# Changing a nanobody's interface with a UPF0102 protein

Target, UPF0102 protein SAMN05216289_12260 from Pseudomonadota: MRSTGALFEDIALAHAQRDGLQLIARNFNCRFGELDLVMRDRDVVVFLEVRYRRSQGFGGGLDSVSAAKRDRLSKAASLFLQANPALGRQPCRFDVMAIGGTPDSPSIDWRRNAFDTQ

Starting nanobody (VHH): QVQLVESGGGLVQAGGSLRLSCAASGSVSGIEVVGWYRQAPGKERELVAAIIIETGLTYYADSVKGRFTISRDNAKNTVYLQMNSLKPEDTAVYYCAAQLEGEKELYWGQGTQVTVSS

Predicted starting complex, target first:
């Protein structure tokens, strides 16, 4: 079960596909948590975290993925790649797509390579 | 729990207009985002438009951008889809879906048929 709901995921998926990315998998669950969207950008496997920013007092979803969350995503990505050996030799990256904002400040904000796993 | 009832579908000539309504009842205060999906025979259900209830931010699929307008009337707990310049390719069953705060699954209406004749 994910912190971001299915409709926000559908918005993010459509946005990424418009930019040419292809869906590999969604909602991969494991003991470390869930990978929202796994996409392909040419030869790169992209783990795309979808966020909805509801509170004005939080930092943007792009800047506020906690160290604990990054660790869980990295571990989940490793399990995903082990379960999909054909993908395991390809480069990968982590992206964050933050959906939110105000009526006057549009806010689908896509940060490519949002964090390193090392 | 939330119930969604769509109305406003029907048969229309190409180039015409229809307005769909999605009336929500039940625990409506928790609704975060409402979307319109459509499904043509033999095709997968696709997101057409969405509106974030708190902010009024909208999303549109490329195939309908500029022709369809999603809007809300929070006093009536109703979301509308104004469909202009209709094309035969818009023929589908249109579904309203809502995502509630803290819930990952969507609530769906029963659907309303839109048929655009050439």
């Amino acid at each position: 079960m994910r912190s971001t709901g299915a409709l926000f995921e559908d918005i993010a998926l459509a946005h990424a596909q418009r930019d040419g990315l292809q869906l590999i998998a969604r909602n991969f669950n494991c003991r470390f948590g869930e990978l929202d969207l796994v996409m392909r950008d040419r030869d790169v496997v992209v783990f795309l975290e979808v966020r909805y920013r509801r509170s004005q007092g939080f930092g943007g979803g792009l800047d506020s993925v906690s160290a604990a969350k990054r660790d869980r995503l990295s571990k989940a990505a490793s399990l995903f790649l082990q379960a999909n050996p054909a993908l395991g030799r390809q480069p990968c990256r982590f992206d964050v797509m933050a959906i939110g904002g105000t009526p006057d400040s549009p806010s689908i904000d896509w940060r490519r390579n949002a964090f390193d796993t090392q | 729990q939330v119930q969604l009832v769509e109305s406003g579908g029907g048969l229309v000539q190409a180039g015409g207009s229809l307005r769909l309504s999605c009336a929500a009842s039940g625990s409506v205060s928790g609704i975060e985002v409402v979307g319109w999906y459509r499904q043509a025979p033999g095709k997968e259900r696709e997101l057409v438009a969405a509106i974030i209830i708190e902010t009024g931010l909208t999303y549109y699929a490329d195939s309908v951008k500029g022709r369809f307008t999603i809007s809300r009337d929070n006093a009536k707990n109703t979301v509308y889809l104004q469909m202009n310049s209709l094309k035969p390719e818009d023929t589908a069953v249109y579904y309203c879906a809502a995502q509630l705060e803290g819930e990952k699954e969507l609530y769906w209406g029963q659907g309303t048929q839109v048929t655009v004749s050439s």

The site includes a target helix carrying L7, F8, D10, I11 and R18, a loop bearing Y52 and R54, and the stretch from I99 to I108. Numbering runs sequentially along each chain, without an antibody scheme.

Every structure and binding effect described here is computed rather than measured. Each mutant is built on and compared with the best design so far, called the reference.

## I52→F + Q99→I

Binder I52 in CDR2 rests against target F8 and Y52, while Q99 in CDR3 hydrogen-bonds to the backbone of target A6 and L7. Given these changes, the mutant is expected to fall far short of the reference. No reliable pose emerges, so lost hydrogen bonds and crowding by phenylalanine are only possible explanations.

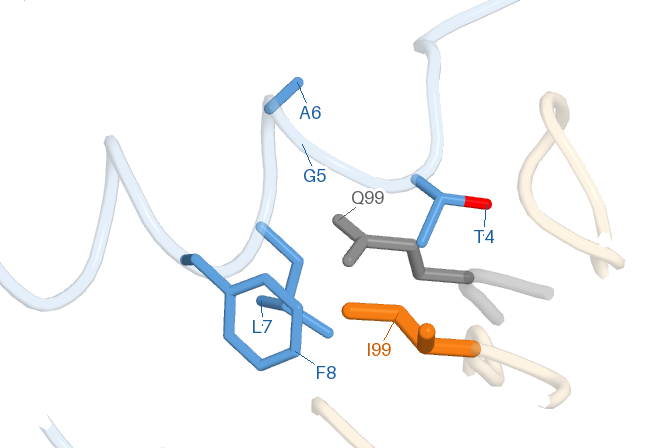
Q99→I beside target T4 to F8, with the old side chain gray, the new one orange and target residues blue. In every panel, a dashed line is a polar contact in that particular model; the text follows the consensus of the predictions, so the two can differ.

## E32→D + K104→R + L106→I

In CDR1, E32 touches target Y52 and pairs with R54. In CDR3, K104 shares a backbone hydrogen bond with target A6, and L106 lies on target A6 and L7. This sequence is predicted to bind far more tightly and becomes the reference.

D32 keeps its partners and adds target F8, R104 trades its backbone bond for salt bridges to target E9 and E34, and I106 adds target G5. Any of the three could contribute.

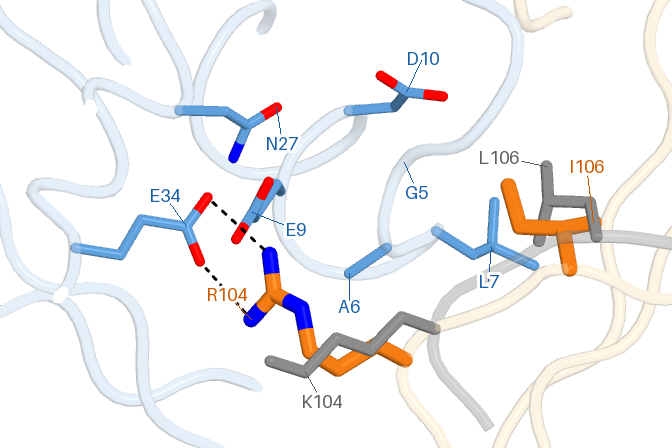
K104→R + L106→I with target G5, A6, L7, E9 and E34.

## Q99→V

Binder Q99 now contacts target A6, L7 and F8 and bonds to the L7 backbone. Valine makes predicted binding much worse. It touches only target L7, which suggests that this position needs a polar group to satisfy exposed backbone at the start of the helix.

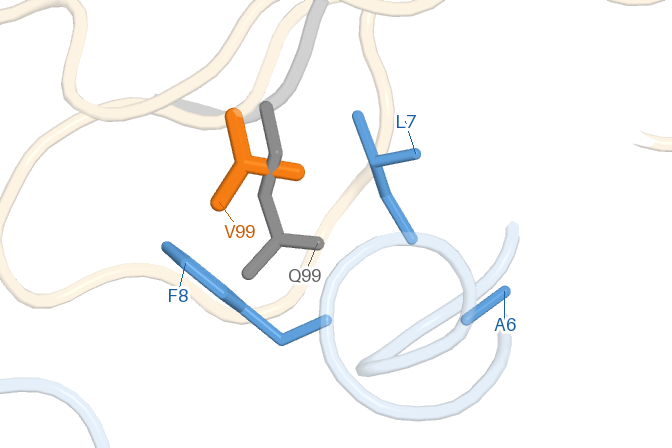
Q99→V with target A6, L7 and F8.

## I52→M + R104→N

Binder I52 sits against target F8 and Y52, and R104 pairs with target E9 and E34. The computed result is a step back from the reference. M52 exchanges target Y52 for I99, while N104 bonds to the target A6 backbone without either salt bridge. The two effects cannot be separated here.

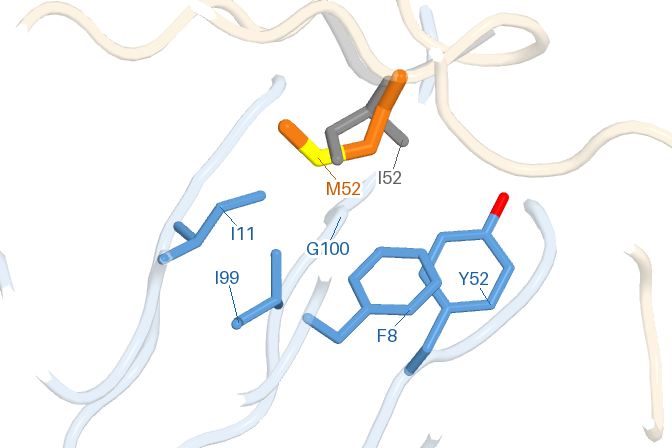
I52→M with target F8, Y52 and I99.

## G35→A + T55→S + I106→L

G35 in CDR1 grazes target L7, T55 in CDR2 lies along target G100, T102 and P103, and I106 covers target G5 to L7. The mutant is expected to trail the reference.

A35 meets target L7 more fully, but L106 loses target G5, and S55 retains only the hydrogen bond to the target G100 backbone. Losing threonine's methyl group may be part of the cost.

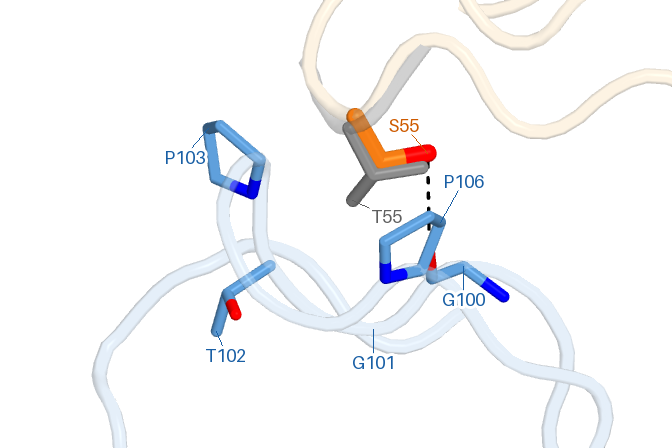
T55→S with target G100, T102 and P103.

## A50→Y

A50 in CDR2 sits against target I11. With tyrosine there, modelled binding is far looser. The complex has no dependable pose, but a plausible reading is that the ring cannot fit a space suited to a methyl group.

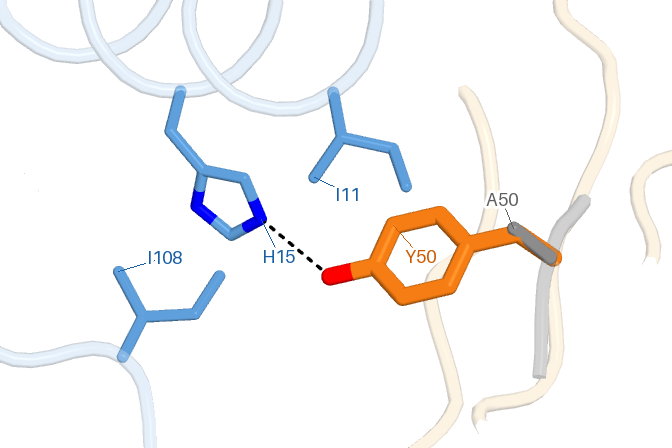
A50→Y with target I11, H15 and I108.

## E54→P + A98→I + I106→D

E54 in CDR2 hydrogen-bonds to target Y52 and the S55 backbone. In CDR3, A98 brushes target L7 and I106 covers target G5 to L7. Together the changes make predicted binding much worse.

P54 loses both hydrogen bonds, I98 still hardly reaches the target, and D106 replaces nonpolar contact with a bond to the target L7 backbone. Positions 54 and 106 are the likelier culprits.

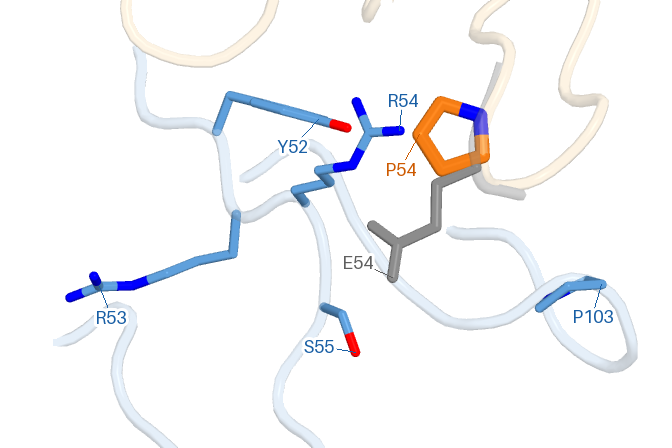
E54→P with target Y52, R54 and S55.

## R104→P

Binder R104 forms salt bridges with target E9 and E34. The prediction is essentially no change, so the reference stays. Proline touches target R2 and restores the backbone bond to target A6. Either these compensate, or the salt bridges contribute little, as is common for exposed charge pairs.

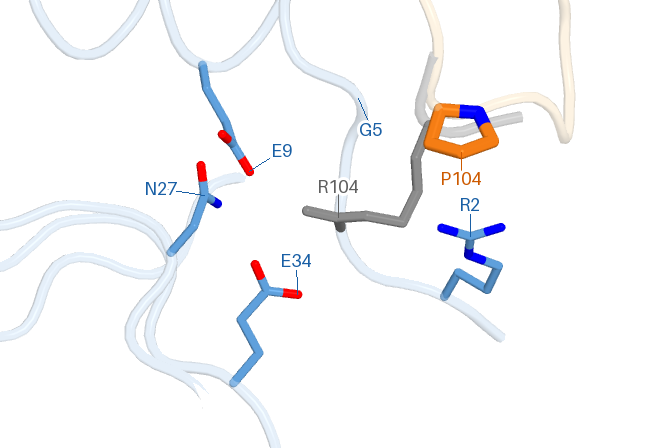
R104→P with target R2, E9 and E34.

## G30→N + L57→V + E105→A

G30 in CDR1 skims target R54, L57 in CDR2 nestles against target G100 and P106 to I108, and E105 in CDR3 has no lasting partner. Given these changes, binding is expected to weaken.

V57 reaches only target T102 and P106, while N30 and A105 offer little contact. The shorter side chain at 57 may leave this patch underfilled.

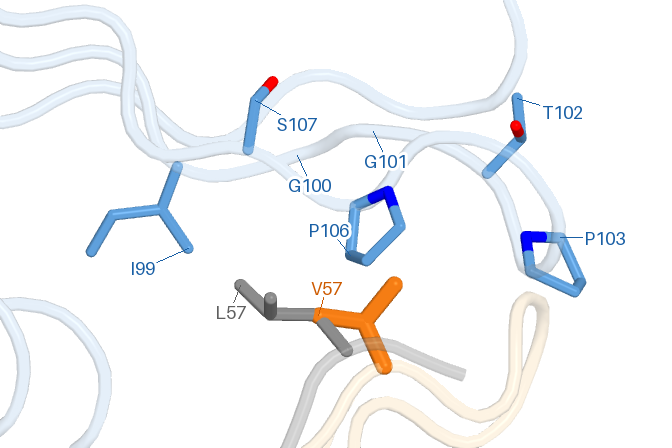
L57→V with target G100, T102, P106 and S107.

## V33→I + E54→D

V33 in CDR1 contacts target L7 and F8, and binder E54 bonds to target Y52 and S55. This sequence is predicted to bind far more loosely. I33 keeps the same partners, whereas D54 loses both hydrogen bonds. Aspartate may be too short, though crowding by I33 cannot be excluded.

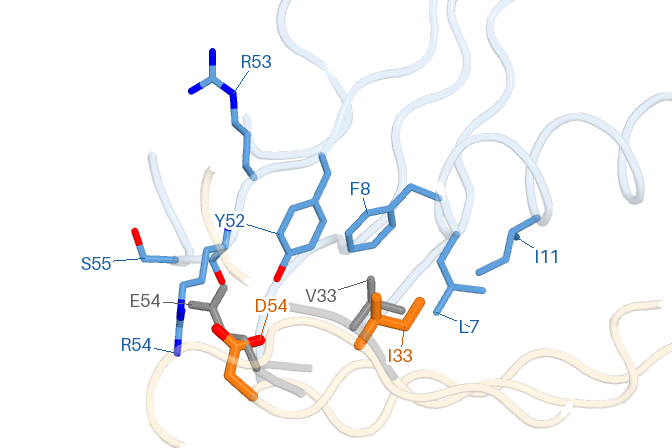
V33→I + E54→D with target L7, F8, Y52, R54 and S55.

## L57→F + R104→K

Binder L57 lies against target G100 and P106 to I108, while R104 pairs with target E9 and E34. These changes improve predicted binding, and both are carried forward.

F57 keeps leucine's partners and adds target I99. K104 loses target E9, keeps E34 and regains the A6 backbone bond. The ring probably fills its patch more completely, but lysine may share the credit.

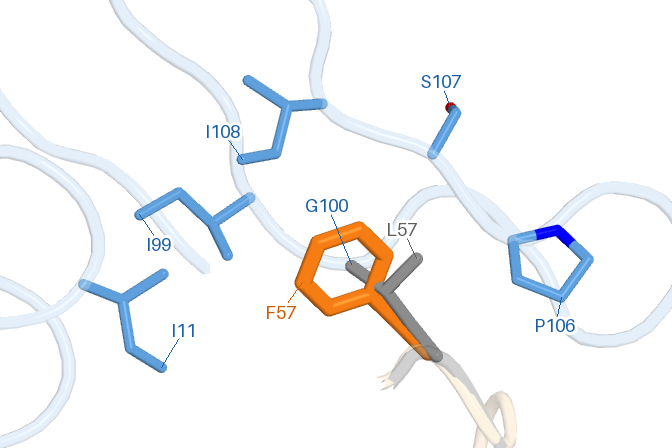
L57→F with target I99, G100 and P106 to I108.

## E101→P

E101 in CDR3 leans on target R54 and forms a salt bridge with it. Proline is a computed regression. It still touches the arginine but cannot pair with its charge, and the backbone bonds from binder S29 to target R54 and binder K104 to target A6 disappear. Both charge and loop shape may matter.

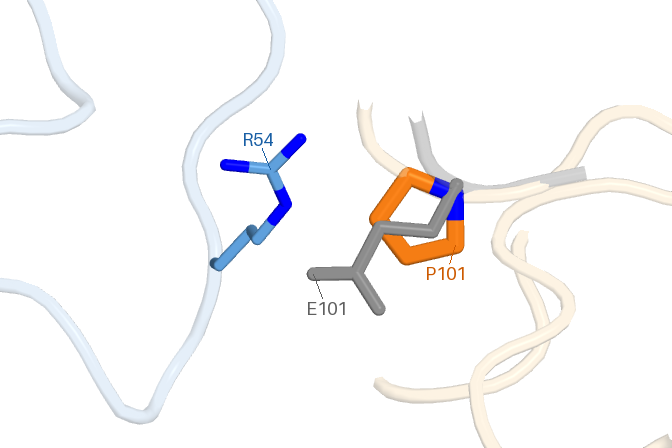
E101→P with target R54.

## Q99→N

Binder Q99 touches target G5, L7 and F8 and bonds to the A6 and L7 backbone. With asparagine, the mutant is expected to surpass the reference, and it takes over that role.

N99 gives up target F8 but keeps both hydrogen bonds, which valine's side chain could not supply. Binder K104 also gains a salt bridge to target E9 and a hydrogen bond to target N27. The shorter amide may let CDR3 settle more favorably.

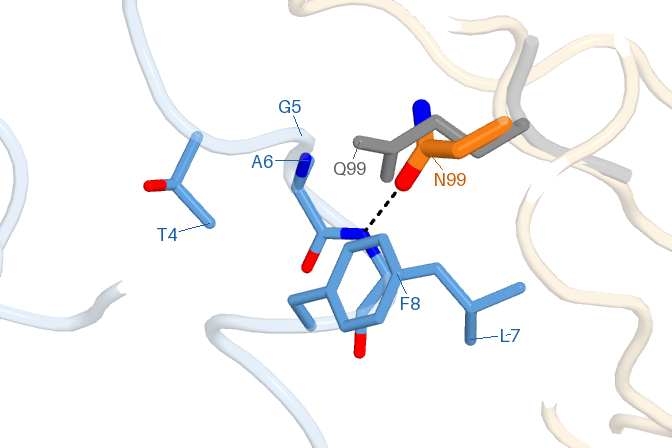
Q99→N with target T4 to F8.

## F57→N

Binder F57 spans target I99, G100 and P106 to I108. The sequence containing asparagine binds more loosely in the model. N57 touches only target S107, and CDR1 loses its backbone bonds to target R54. This single change supports the idea that position 57 needs hydrophobic bulk.

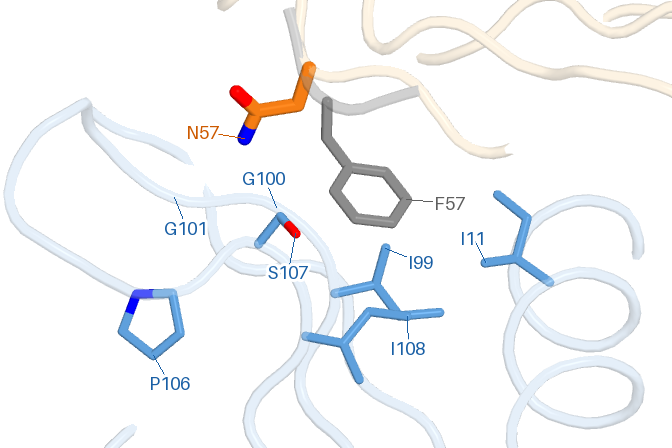
F57→N with target I99, G100 and P106 to I108.

## G30→S

Binder G30 hydrogen-bonds to target R54 through its backbone. Serine makes no real difference to predicted binding and is not kept. The bond survives, presumably because it needs no particular side chain and a small one fits.

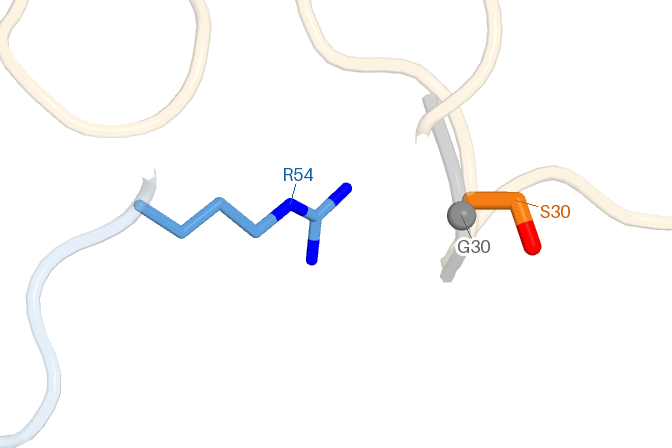
G30→S with target R54.

## V33→R + E101→Q

Binder V33 rests on target L7 and F8, and E101 pairs with target R54. The prediction is a large regression, with no trustworthy pose to inspect. Arginine likely puts bulk and charge against a nonpolar patch, while glutamine removes an acidic partner for target R54.

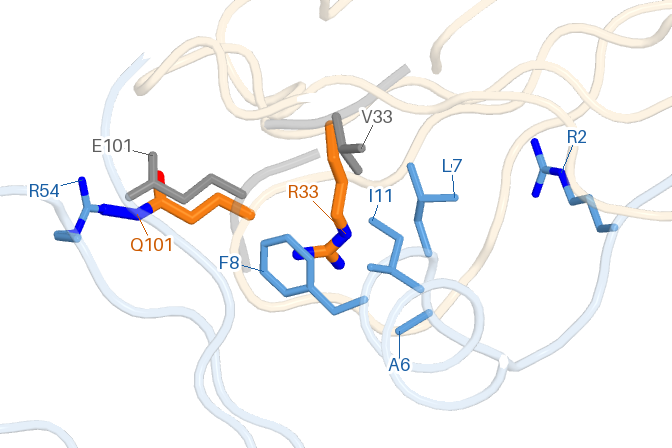
V33→R + E101→Q with target L7, F8 and R54.

## S29→I + T55→I

The backbone of S29 in CDR1 bonds to target R54. Binder T55 follows target G100 to P103 and bonds to the G100 backbone. The mutant is expected to fall short of the reference.

I29 has no stable contact, and I55 still lies along the target loop but without the hydrogen bond. Taken with the serine mutant, this hints that threonine's hydroxyl and methyl both help, although neither was tested alone.

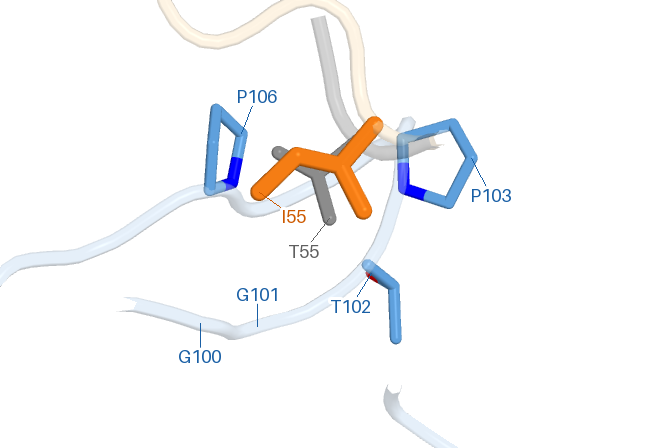
T55→I with target G100 to P103 and P106.

## G30→S + D32→E + N99→Q

Binder G30 and D32 hold target R54 by a backbone bond and a salt bridge respectively, while N99 bonds to target A6 and L7. This sequence is predicted to bind less tightly.

Both links to target R54 vanish, and binder K104 loses target E9 and N27. Undoing the favorable change at 99 could be explanation enough. Serine at 30 was neutral alone, and the share of E32 is unresolved.

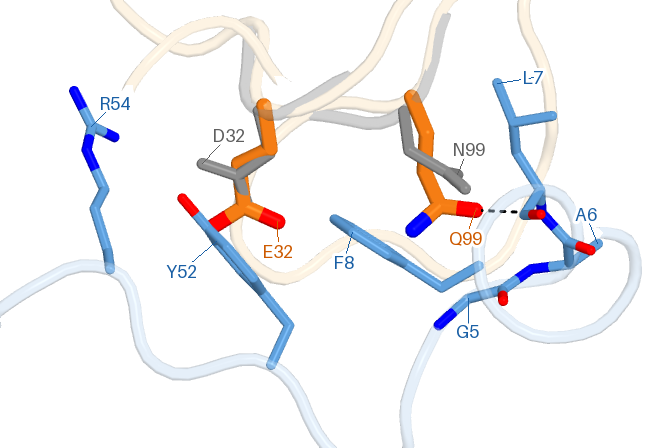
D32→E + N99→Q with target G5 to F8, Y52 and R54.

## I106→Y

Binder I106 sits on target A6 and L7. Tyrosine leaves computed binding about the same, so isoleucine stays. Y106 keeps both partners and adds a hydrogen bond to target D10, while binder F57 loses target I99. There seems to be room for a ring, but no net benefit.

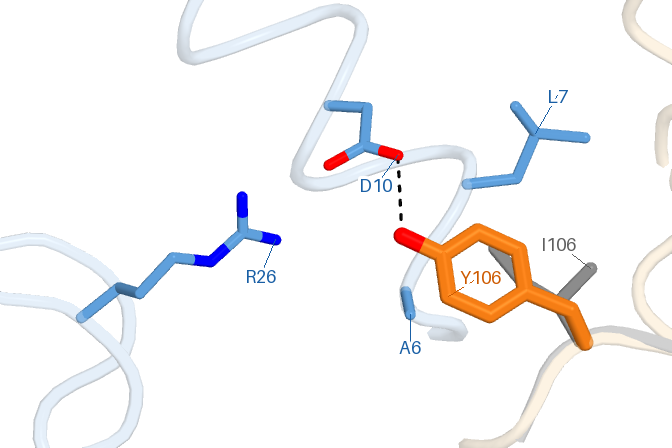
I106→Y with target A6, L7, D10 and R26.

## The final design and what this target wants

The best design is the start with E32→D + L57→F + Q99→N + L106→I. It has a confidently modelled interface and is predicted to bind far better than the starting nanobody.

Final sequence: QVQLVESGGGLVQAGGSLRLSCAASGSVSGIDVVGWYRQAPGKERELVAAIIIETGFTYYADSVKGRFTISRDNAKNTVYLQMNSLKPEDTAVYYCAANLEGEKEIYWGQGTQVTVSS

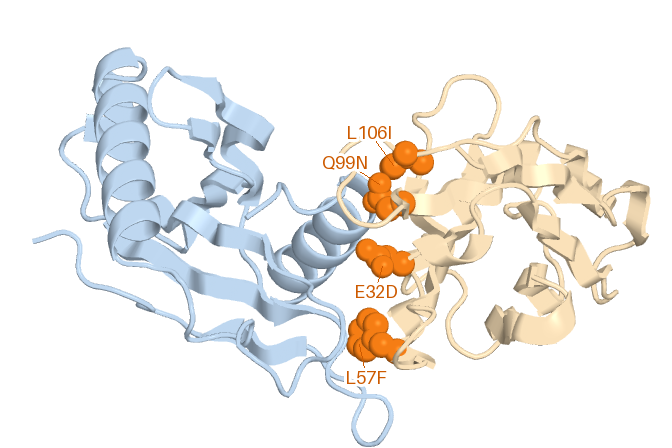
The final complex, with the target pale blue, the binder pale orange and side chains that differ from the start as orange spheres.

Along the target helix, the predictions favor compact nonpolar binder residues: V33, A50 and I52 against target L7, F8 and I11. Binder position 99 does best with an amide that bonds to the helix backbone, asparagine ahead of glutamine, while 106 accepts isoleucine or tyrosine. Binder Y37, L47, Y59, Y60 and D62 also contact this helix but were never varied.

Around target Y52 and R54, the favored binder has acidic D32, E54 and E101, supported by CDR1 backbone bonds. Against target I99 to I108, it has a large hydrophobic residue at 57 and threonine at 55. Position 104 appears more forgiving, since proline matches arginine there.

The predictions argue against a bulky ring at binder position 50, a nonpolar side chain at 99, a small polar one at 57 and proline at 101. Arginine at 33 and shorter residues at 54 also look risky, though that evidence comes only from combined changes.